The target is a maleate cis-trans isomerase family protein from Burkholderiaceae. The site is largely helical, with flanking loops and strands, and the binder is a nanobody, numbered sequentially along its chain.

Target sequence: MEYSYIEGFPEMRYQAYKRLGVLVPATNTTVEADFQRNLVPGVSIHSARLTIADGELSSATLDGMNSVLTNAVRDLAAAHVDAIAYGCTSGSFYKGPGWDEAVMKLIREIAGVPAVATSPSVVSALRASGAKRLCVVTPYPTDLNARLRMYLENAGFEVAVILGDQRSAARGHRAVNDQDPAEIAAFAIRNWTGDADALFCSCTAWRAMDAIPEIRAATGKPVITSNQATIWASMRLLAPSAAA

Starting nanobody: QVQLQESGGGTVQPGGSLKLSCSAAPEKYIRLLGAGWFRQAPGQEREFVAGIELSGGSTYYADSVKGRFTISRDNAMNAVYLQMNSVKAEDTAVYYCAARLLLPFSRSQEAYAYWGQGTQVTVSS

A model of the two together, with the target as the first chain:
Amino acid sequence: MEYSYIEGFPEMRYQAYKRLGVLVPATNTTVEADFQRNLVPGVSIHSARLTIADGELSSATLDGMNSVLTNAVRDLAAAHVDAIAYGCTSGSFYKGPGWDEAVMKLIREIAGVPAVATSPSVVSALRASGAKRLCVVTPYPTDLNARLRMYLENAGFEVAVILGDQRSAARGHRAVNDQDPAEIAAFAIRNWTGDADALFCSCTAWRAMDAIPEIRAATGKPVITSNQATIWASMRLLAPSAAA
Amino acid sequence: QVQLQESGGGTVQPGGSLKLSCSAAPEKYIRLLGAGWFRQAPGQEREFVAGIELSGGSTYYADSVKGRFTISRDNAMNAVYLQMNSVKAEDTAVYYCAARLLLPFSRSQEAYAYWGQGTQVTVSS
Repeated sequence: MEYSYIEGFPEMRYQAYKRLGVLVPATNTTVEADFQRNLVPGVSIHSARLTIADGELSSATLDGMNSVLTNAVRDLAAAHVDAIAYGCTSGSFYKGPGWDEAVMKLIREIAGVPAVATSPSVVSALRASGAKRLCVVTPYPTDLNARLRMYLENAGFEVAVILGDQRSAARGHRAVNDQDPAEIAAFAIRNWTGDADALFCSCTAWRAMDAIPEIRAATGKPVITSNQATIWASMRLLAPSAAA
Repeated sequence: QVQLQESGGGTVQPGGSLKLSCSAAPEKYIRLLGAGWFRQAPGQEREFVAGIELSGGSTYYADSVKGRFTISRDNAMNAVYLQMNSVKAEDTAVYYCAARLLLPFSRSQEAYAYWGQGTQVTVSS
């Protein structure tokens, strides 16, 4: 599939090569694959994994994951990355307002480079798409969904529906990574409410980017996923400045 | 990295016509979903002018230019154009080409990841 062509640009050249550091929960096998399939020319990704306890996702397991954040950021800094993306939705929203900025601030302080995180990237992507009233689907247990609702409402969105898919929420981290995009799409469509103006598929482990076309066809509205937003924010961060 | 280059700006009389071009390099390995034109007049915020979906070819226009401006593309030349007809004094601005990666269509400049340097259009007698 071709999206665009470059002919008639003889005097234009590639910018210098850029390296993106990506912080990935250790059990997550989706972030790197989604980034790889959506790379722009002249950008490479370099991941550092955040150890996370196996089992049900909770505030305690996320605290444990974030306790190794400093060392993971130092590893990425040693590779001289140009920017760092924190690739976990729940890890950036679960402590409430301000936590997302605290994560990005810590990354910037340690590595000395710009940073993005998934949850604020999602907020920016939803705003850029004109969304105000959301339908939200996740693989999270109920208490993380409640925290996500509060995060999105604090950011100014109305959350019409938020539901977790119990098939993945009950079966642990591998089940979330393995869930078929067609099942994700069916879950989203079944729970779509016609008065929402966008659908958000939360979780960087969920293979939700592959579900976007089917959901979009059924709802006729913008669909935003955690990895889509993180990749988009990362590419914007690395893009050459062209506007004054 | 994607680089956008505008051309075709200049001075034009009221009621006249001008054609702006936007070319991108390199993009064989990137998935641009759409392109657009924005403009910024002195002392004003940058505003959406026109947009085009690179798949399917759907086009969008600001009310202030609808019927006078036409956005088009040339896949063989990897270029997007803005044909400006019946220009008015209020069309005087720096015109920016922008490209959209990953996000669905939007009139918001935040949805566009790549931008050109801008080309001046001046409508004067």

Initially, the binder's CDR3 lies across target residues including V40, A125, Q228, W232 and M235, while CDR1 meets P41. All structures and outcomes here are computed, and none is confirmed by experiment. Each candidate makes swaps in the parent sequence, the best design so far.

## Candidate 1: I30R and L101V

Together these swaps are expected to hurt badly. The binder's I30 has no stable contact, while L101 rests against target V40 and M235. The candidate cannot be placed reliably on the target, and neither swap can be singled out.

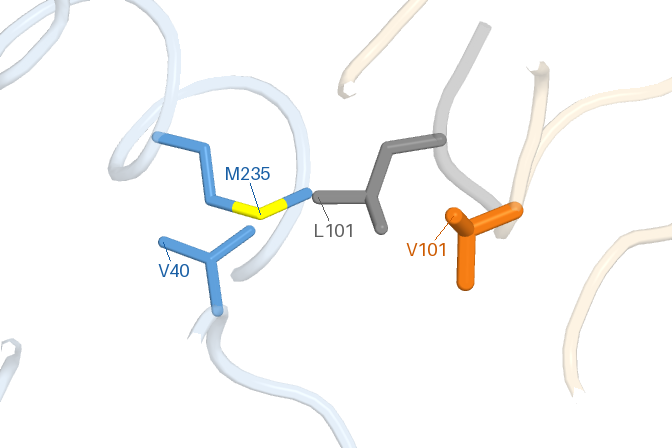
L101V beside target V40 and M235, with the old side chain gray, the new one orange and target residues blue. The close-ups each come from a single predicted structure, whose polar contacts are dashed; only those that persist from model to model count as bonds in the text.

## Candidate 2: S58K and S108N

This pair is expected to help, and both swaps enter the parent sequence. Position 58 in CDR2 stays out of contact. In CDR3, S108 only grazes target A128, whereas the larger asparagine settles against it, as does the binder's A111. Closer packing may explain the gain, though the swaps are not separated.

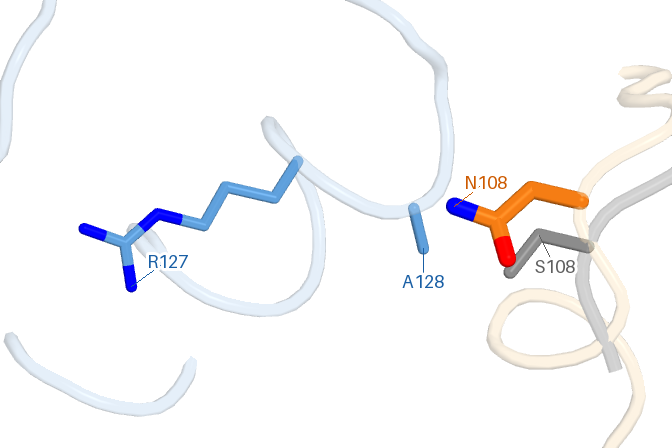
S108N near target R127 and A128.

## Candidate 3: L101V

Alone, this swap is expected to hurt severely. Leucine reaches target V40 and M235, but the shorter valine merely brushes W232 and M235. The binder's Q1, P26 and A111 also lose contacts, suggesting that leucine's reach helps seat the whole nanobody.

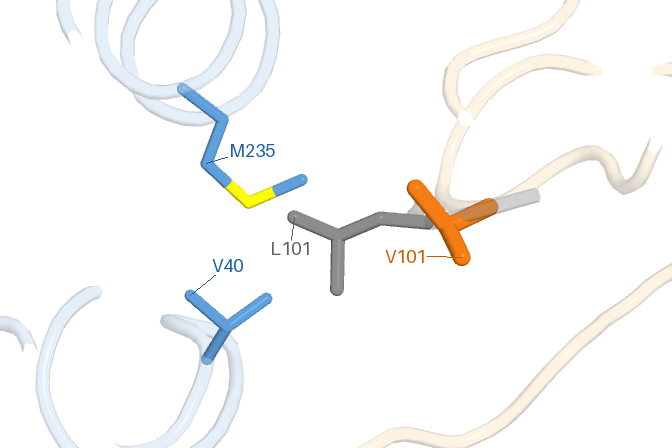
L101V with target V40 and M235.

## Candidate 4: R31Y and L103Y

The combination is expected to hurt greatly. In the parent sequence, R31 hydrogen-bonds to the backbone of target R37, and L103 nestles against A125, Q228 and W232. No dependable complex emerges with the tyrosines. A bulky phenol may fit poorly at 103, but either swap could be responsible.

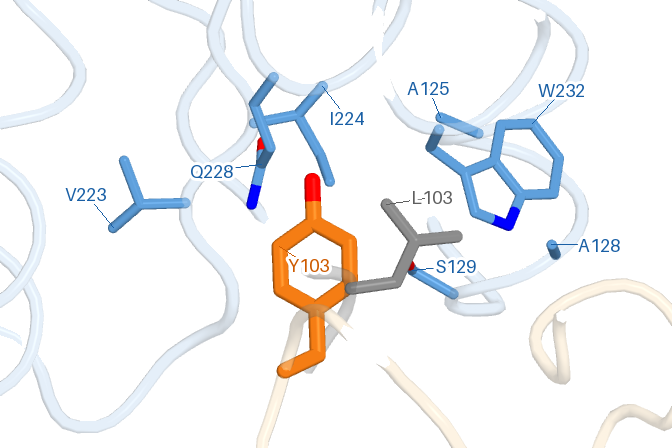
L103Y laid onto the earlier design's pose, near target A125, Q228 and W232.

## Candidate 5: R31S and L101V

These swaps are expected to hurt, though less than L101V alone. S31 loses the bond to target R37, and V101 keeps V40 but misses M235. New backbone hydrogen bonds from the binder's E110 and A111 to target R236 and W232 may partly compensate.

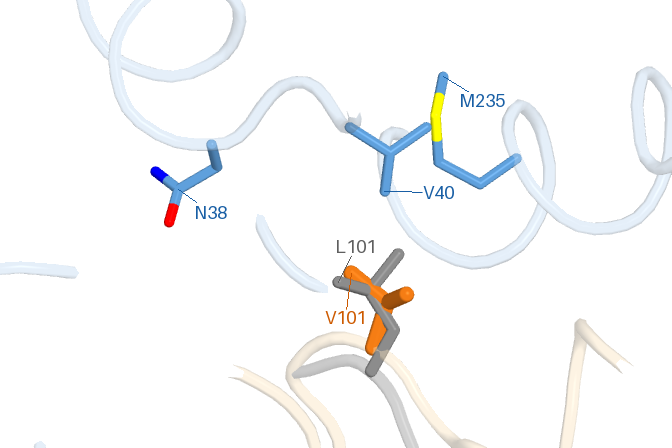
L101V among target N38, V40 and M235.

## Candidate 6: Y29I

Isoleucine here is expected to help and is carried forward. It gives up tyrosine's hydrogen bond to target E2 but keeps the nonpolar contact with P41. The binder's A111 gains a backbone hydrogen bond to W232, while L102, P104 and A111 each lose some packing. A compact side chain may suit the proline ring, although these mixed changes leave the cause uncertain.

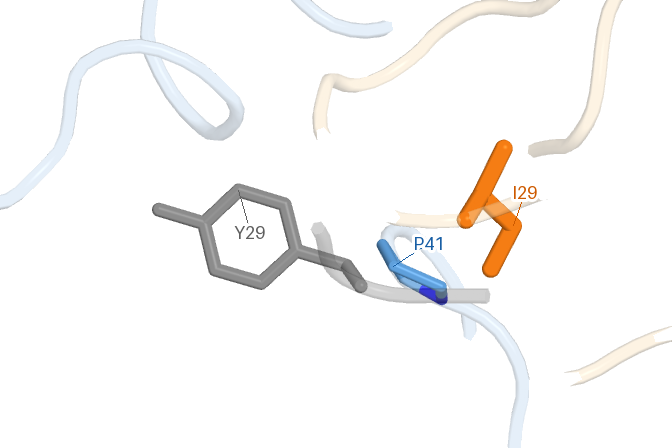
Y29I beside target P41, with the old binder laid onto the new pose.

## Candidate 7: P26Y and L102F

Introducing both aromatic rings is expected to hurt sharply. The binder's P26 lies against target P41, while L102 touches N38 and I231 and hydrogen-bonds through its backbone to Q228. The candidate has no trustworthy placement, perhaps because of crowding or the loss of proline's rigidity.

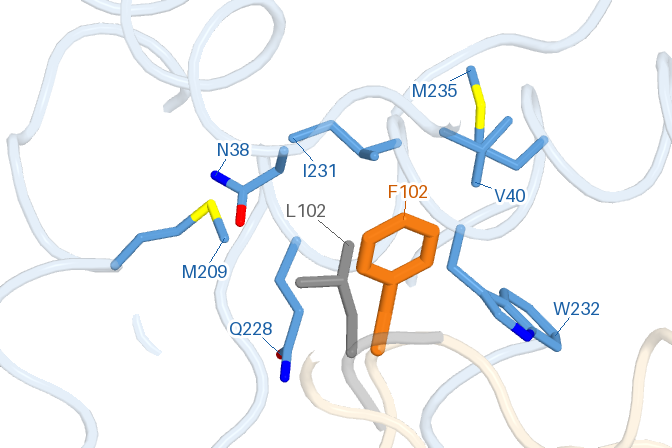
L102F amid target residues including N38, Q228 and I231.

## Candidate 8: I29F and S55R

This candidate's swaps are expected to hurt considerably. F29 loses target P41, and position 55 makes no lasting contact before or after. The CDR3 packing lost in candidate 6 returns, while A111's bond to W232 disappears. Losing P41 may matter, but aromaticity alone cannot explain that loss, since tyrosine reaches it.

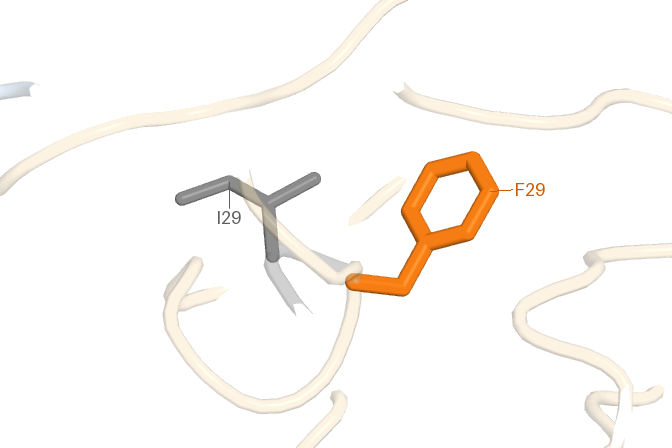
I29F with the old binder laid onto the new pose and no target residue close enough to draw.

## Candidate 9: L102Q and Y114F

The two swaps are expected to hurt substantially. Glutamine puts a polar amide where leucine meets target N38 and I231. Phenylalanine removes the hydroxyl from a ring lying against V40 and A239. Without a credible modelled complex, their effects cannot be distinguished.

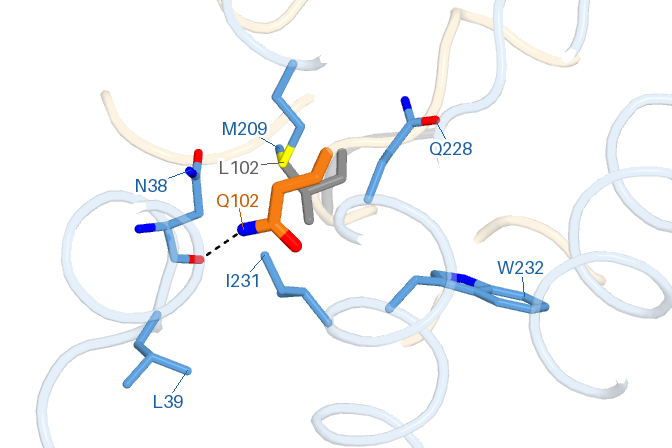
L102Q near target N38, Q228 and I231.

## Candidate 10: S55K and A113V

Both swaps join the parent sequence, as together they are expected to help. K55, like the serine, stays clear of the target. A113 touches only target R236, while valine's extra methyl groups also reach M235. This added nonpolar contact is a plausible explanation, though lysine may contribute.

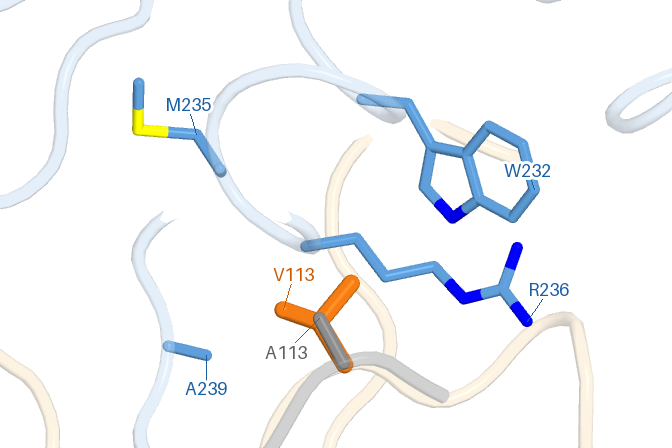
A113V with target W232, M235, R236 and A239.

## Candidate 11: L103F and N108G

Here the swaps are expected to hurt markedly. F103 retains target A125 and W232 and adds A128 and S129, but loses Q228. Glycine, lacking a side chain, gives up asparagine's contact with A128. Either loss may outweigh the new packing.

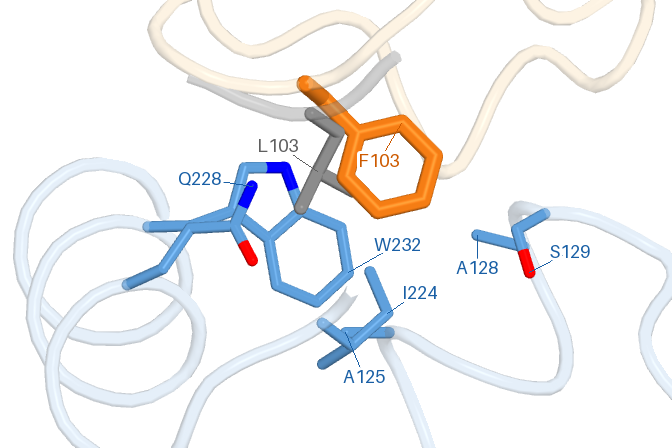
L103F among target residues including A125, S129, Q228 and W232.

## Candidate 12: S106R and E110V

This pairing is expected to hurt heavily. The binder's small S106 hydrogen-bonds to the backbone of target A128, while E110 skims A128, W232 and R236. The candidate finds no convincing position. Arginine may be too large for serine's role, or removing a negative charge near R236 may be costly.

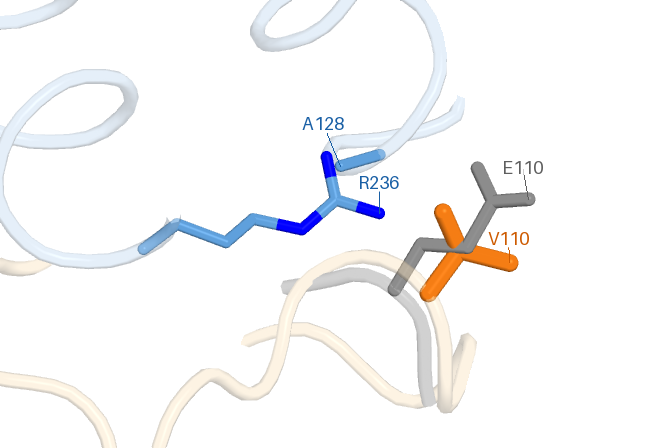
E110V laid onto the earlier design's pose, beside target A128 and R236.

## Candidate 13: R31S

This swap is expected to make little difference, so the parent sequence stands. The binder's R31 no longer holds a stable contact, and serine makes none either, which suggests the earlier bond to target R37 is dispensable.

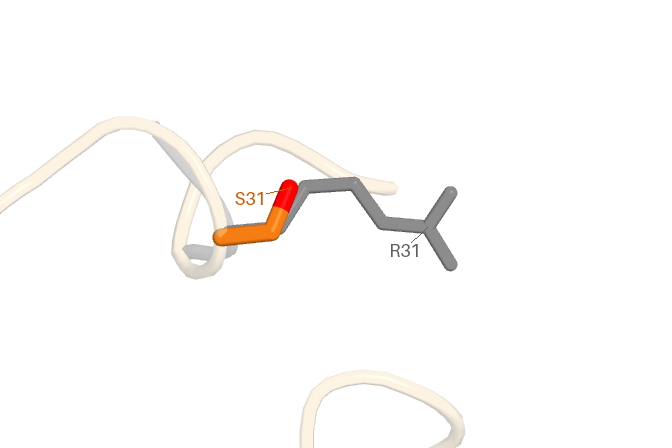
R31S, with no target residue near enough to draw.

## Candidate 14: P26K and A111Y

Combined, these swaps are expected to hurt a great deal. K26 leaves target P41, although the binder's K28 now touches it. Y111 trades the backbone bond to W232 for a hydrogen bond to A125 and packing against A125, A128 and S129. The binder's P104 loses P222, and N108 replaces S106 in bonding to A128. The large ring may displace the loop, but P26K could also be responsible.

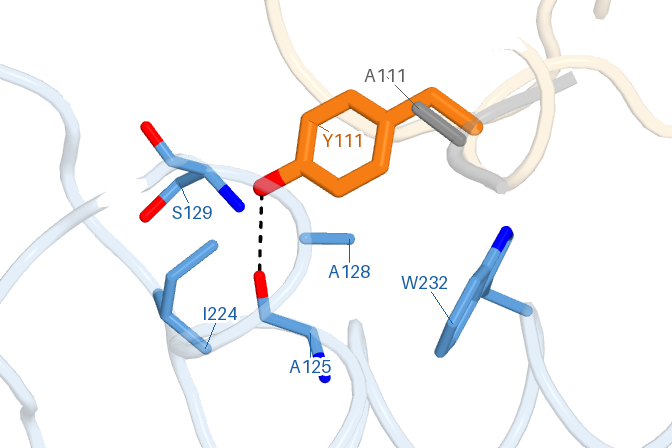
A111Y near target A125, A128, S129 and W232.

## Candidate 15: L101S and L102R

Replacing both leucines is expected to hurt drastically, and no reliable complex is predicted. Small, polar serine and charged arginine are probably poor substitutes against the nonpolar target side chains V40, M235 and I231.

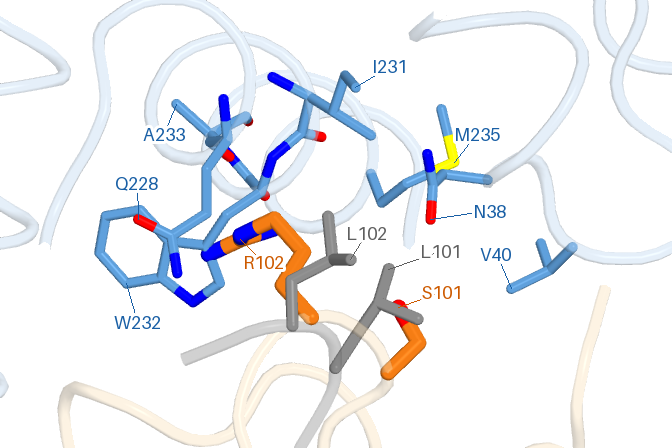
L101S and L102R laid onto the earlier design's pose, near target V40, I231 and M235.

## What the target wants

The best design is candidate 10, carrying Y29I, S55K, S58K, S108N and A113V. It is predicted to be far better than the start, with a confidently modelled interface.

Final sequence: QVQLQESGGGTVQPGGSLKLSCSAAPEKIIRLLGAGWFRQAPGQEREFVAGIELKGGKTYYADSVKGRFTISRDNAMNAVYLQMNSVKAEDTAVYYCAARLLLPFSRNQEAYVYWGQGTQVTVSS

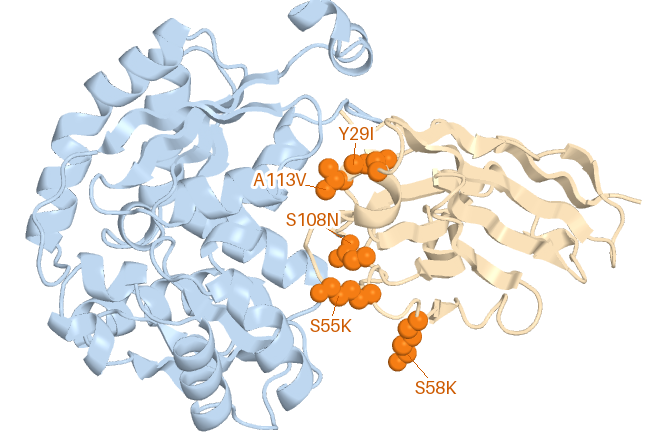
The final complex, with the target pale blue, the binder pale orange and side chains differing from the start as orange spheres.

The predictions favor a CDR3 built around three leucines: L101 against target V40 and M235, L102 against N38 and I231, and L103 against A125, Q228 and W232. Evidence is clearest for L101, the only one swapped alone. Around them, the favored design places V113 on M235 and R236, Y114 on V40 and A239, P104 on P222, and N108 on A128.

Hydrogen bonds involving backbone atoms link the binder's L102 to target Q228, S106 to A128, A111 to W232, and Q1 to P41 and L238. The binder's E53 forms a salt bridge with R216. In CDR1, the predictions favor compact, nonpolar P26 and I29 against target P41.

They disfavor shortening L101. Aromatic or polar replacements at 102, aromatics at 103, and bulky residues at 106 or 111 also fare poorly, though only in paired swaps. Binder positions 31, 55 and 58 lie outside the final interface and offer no direct contact to preserve.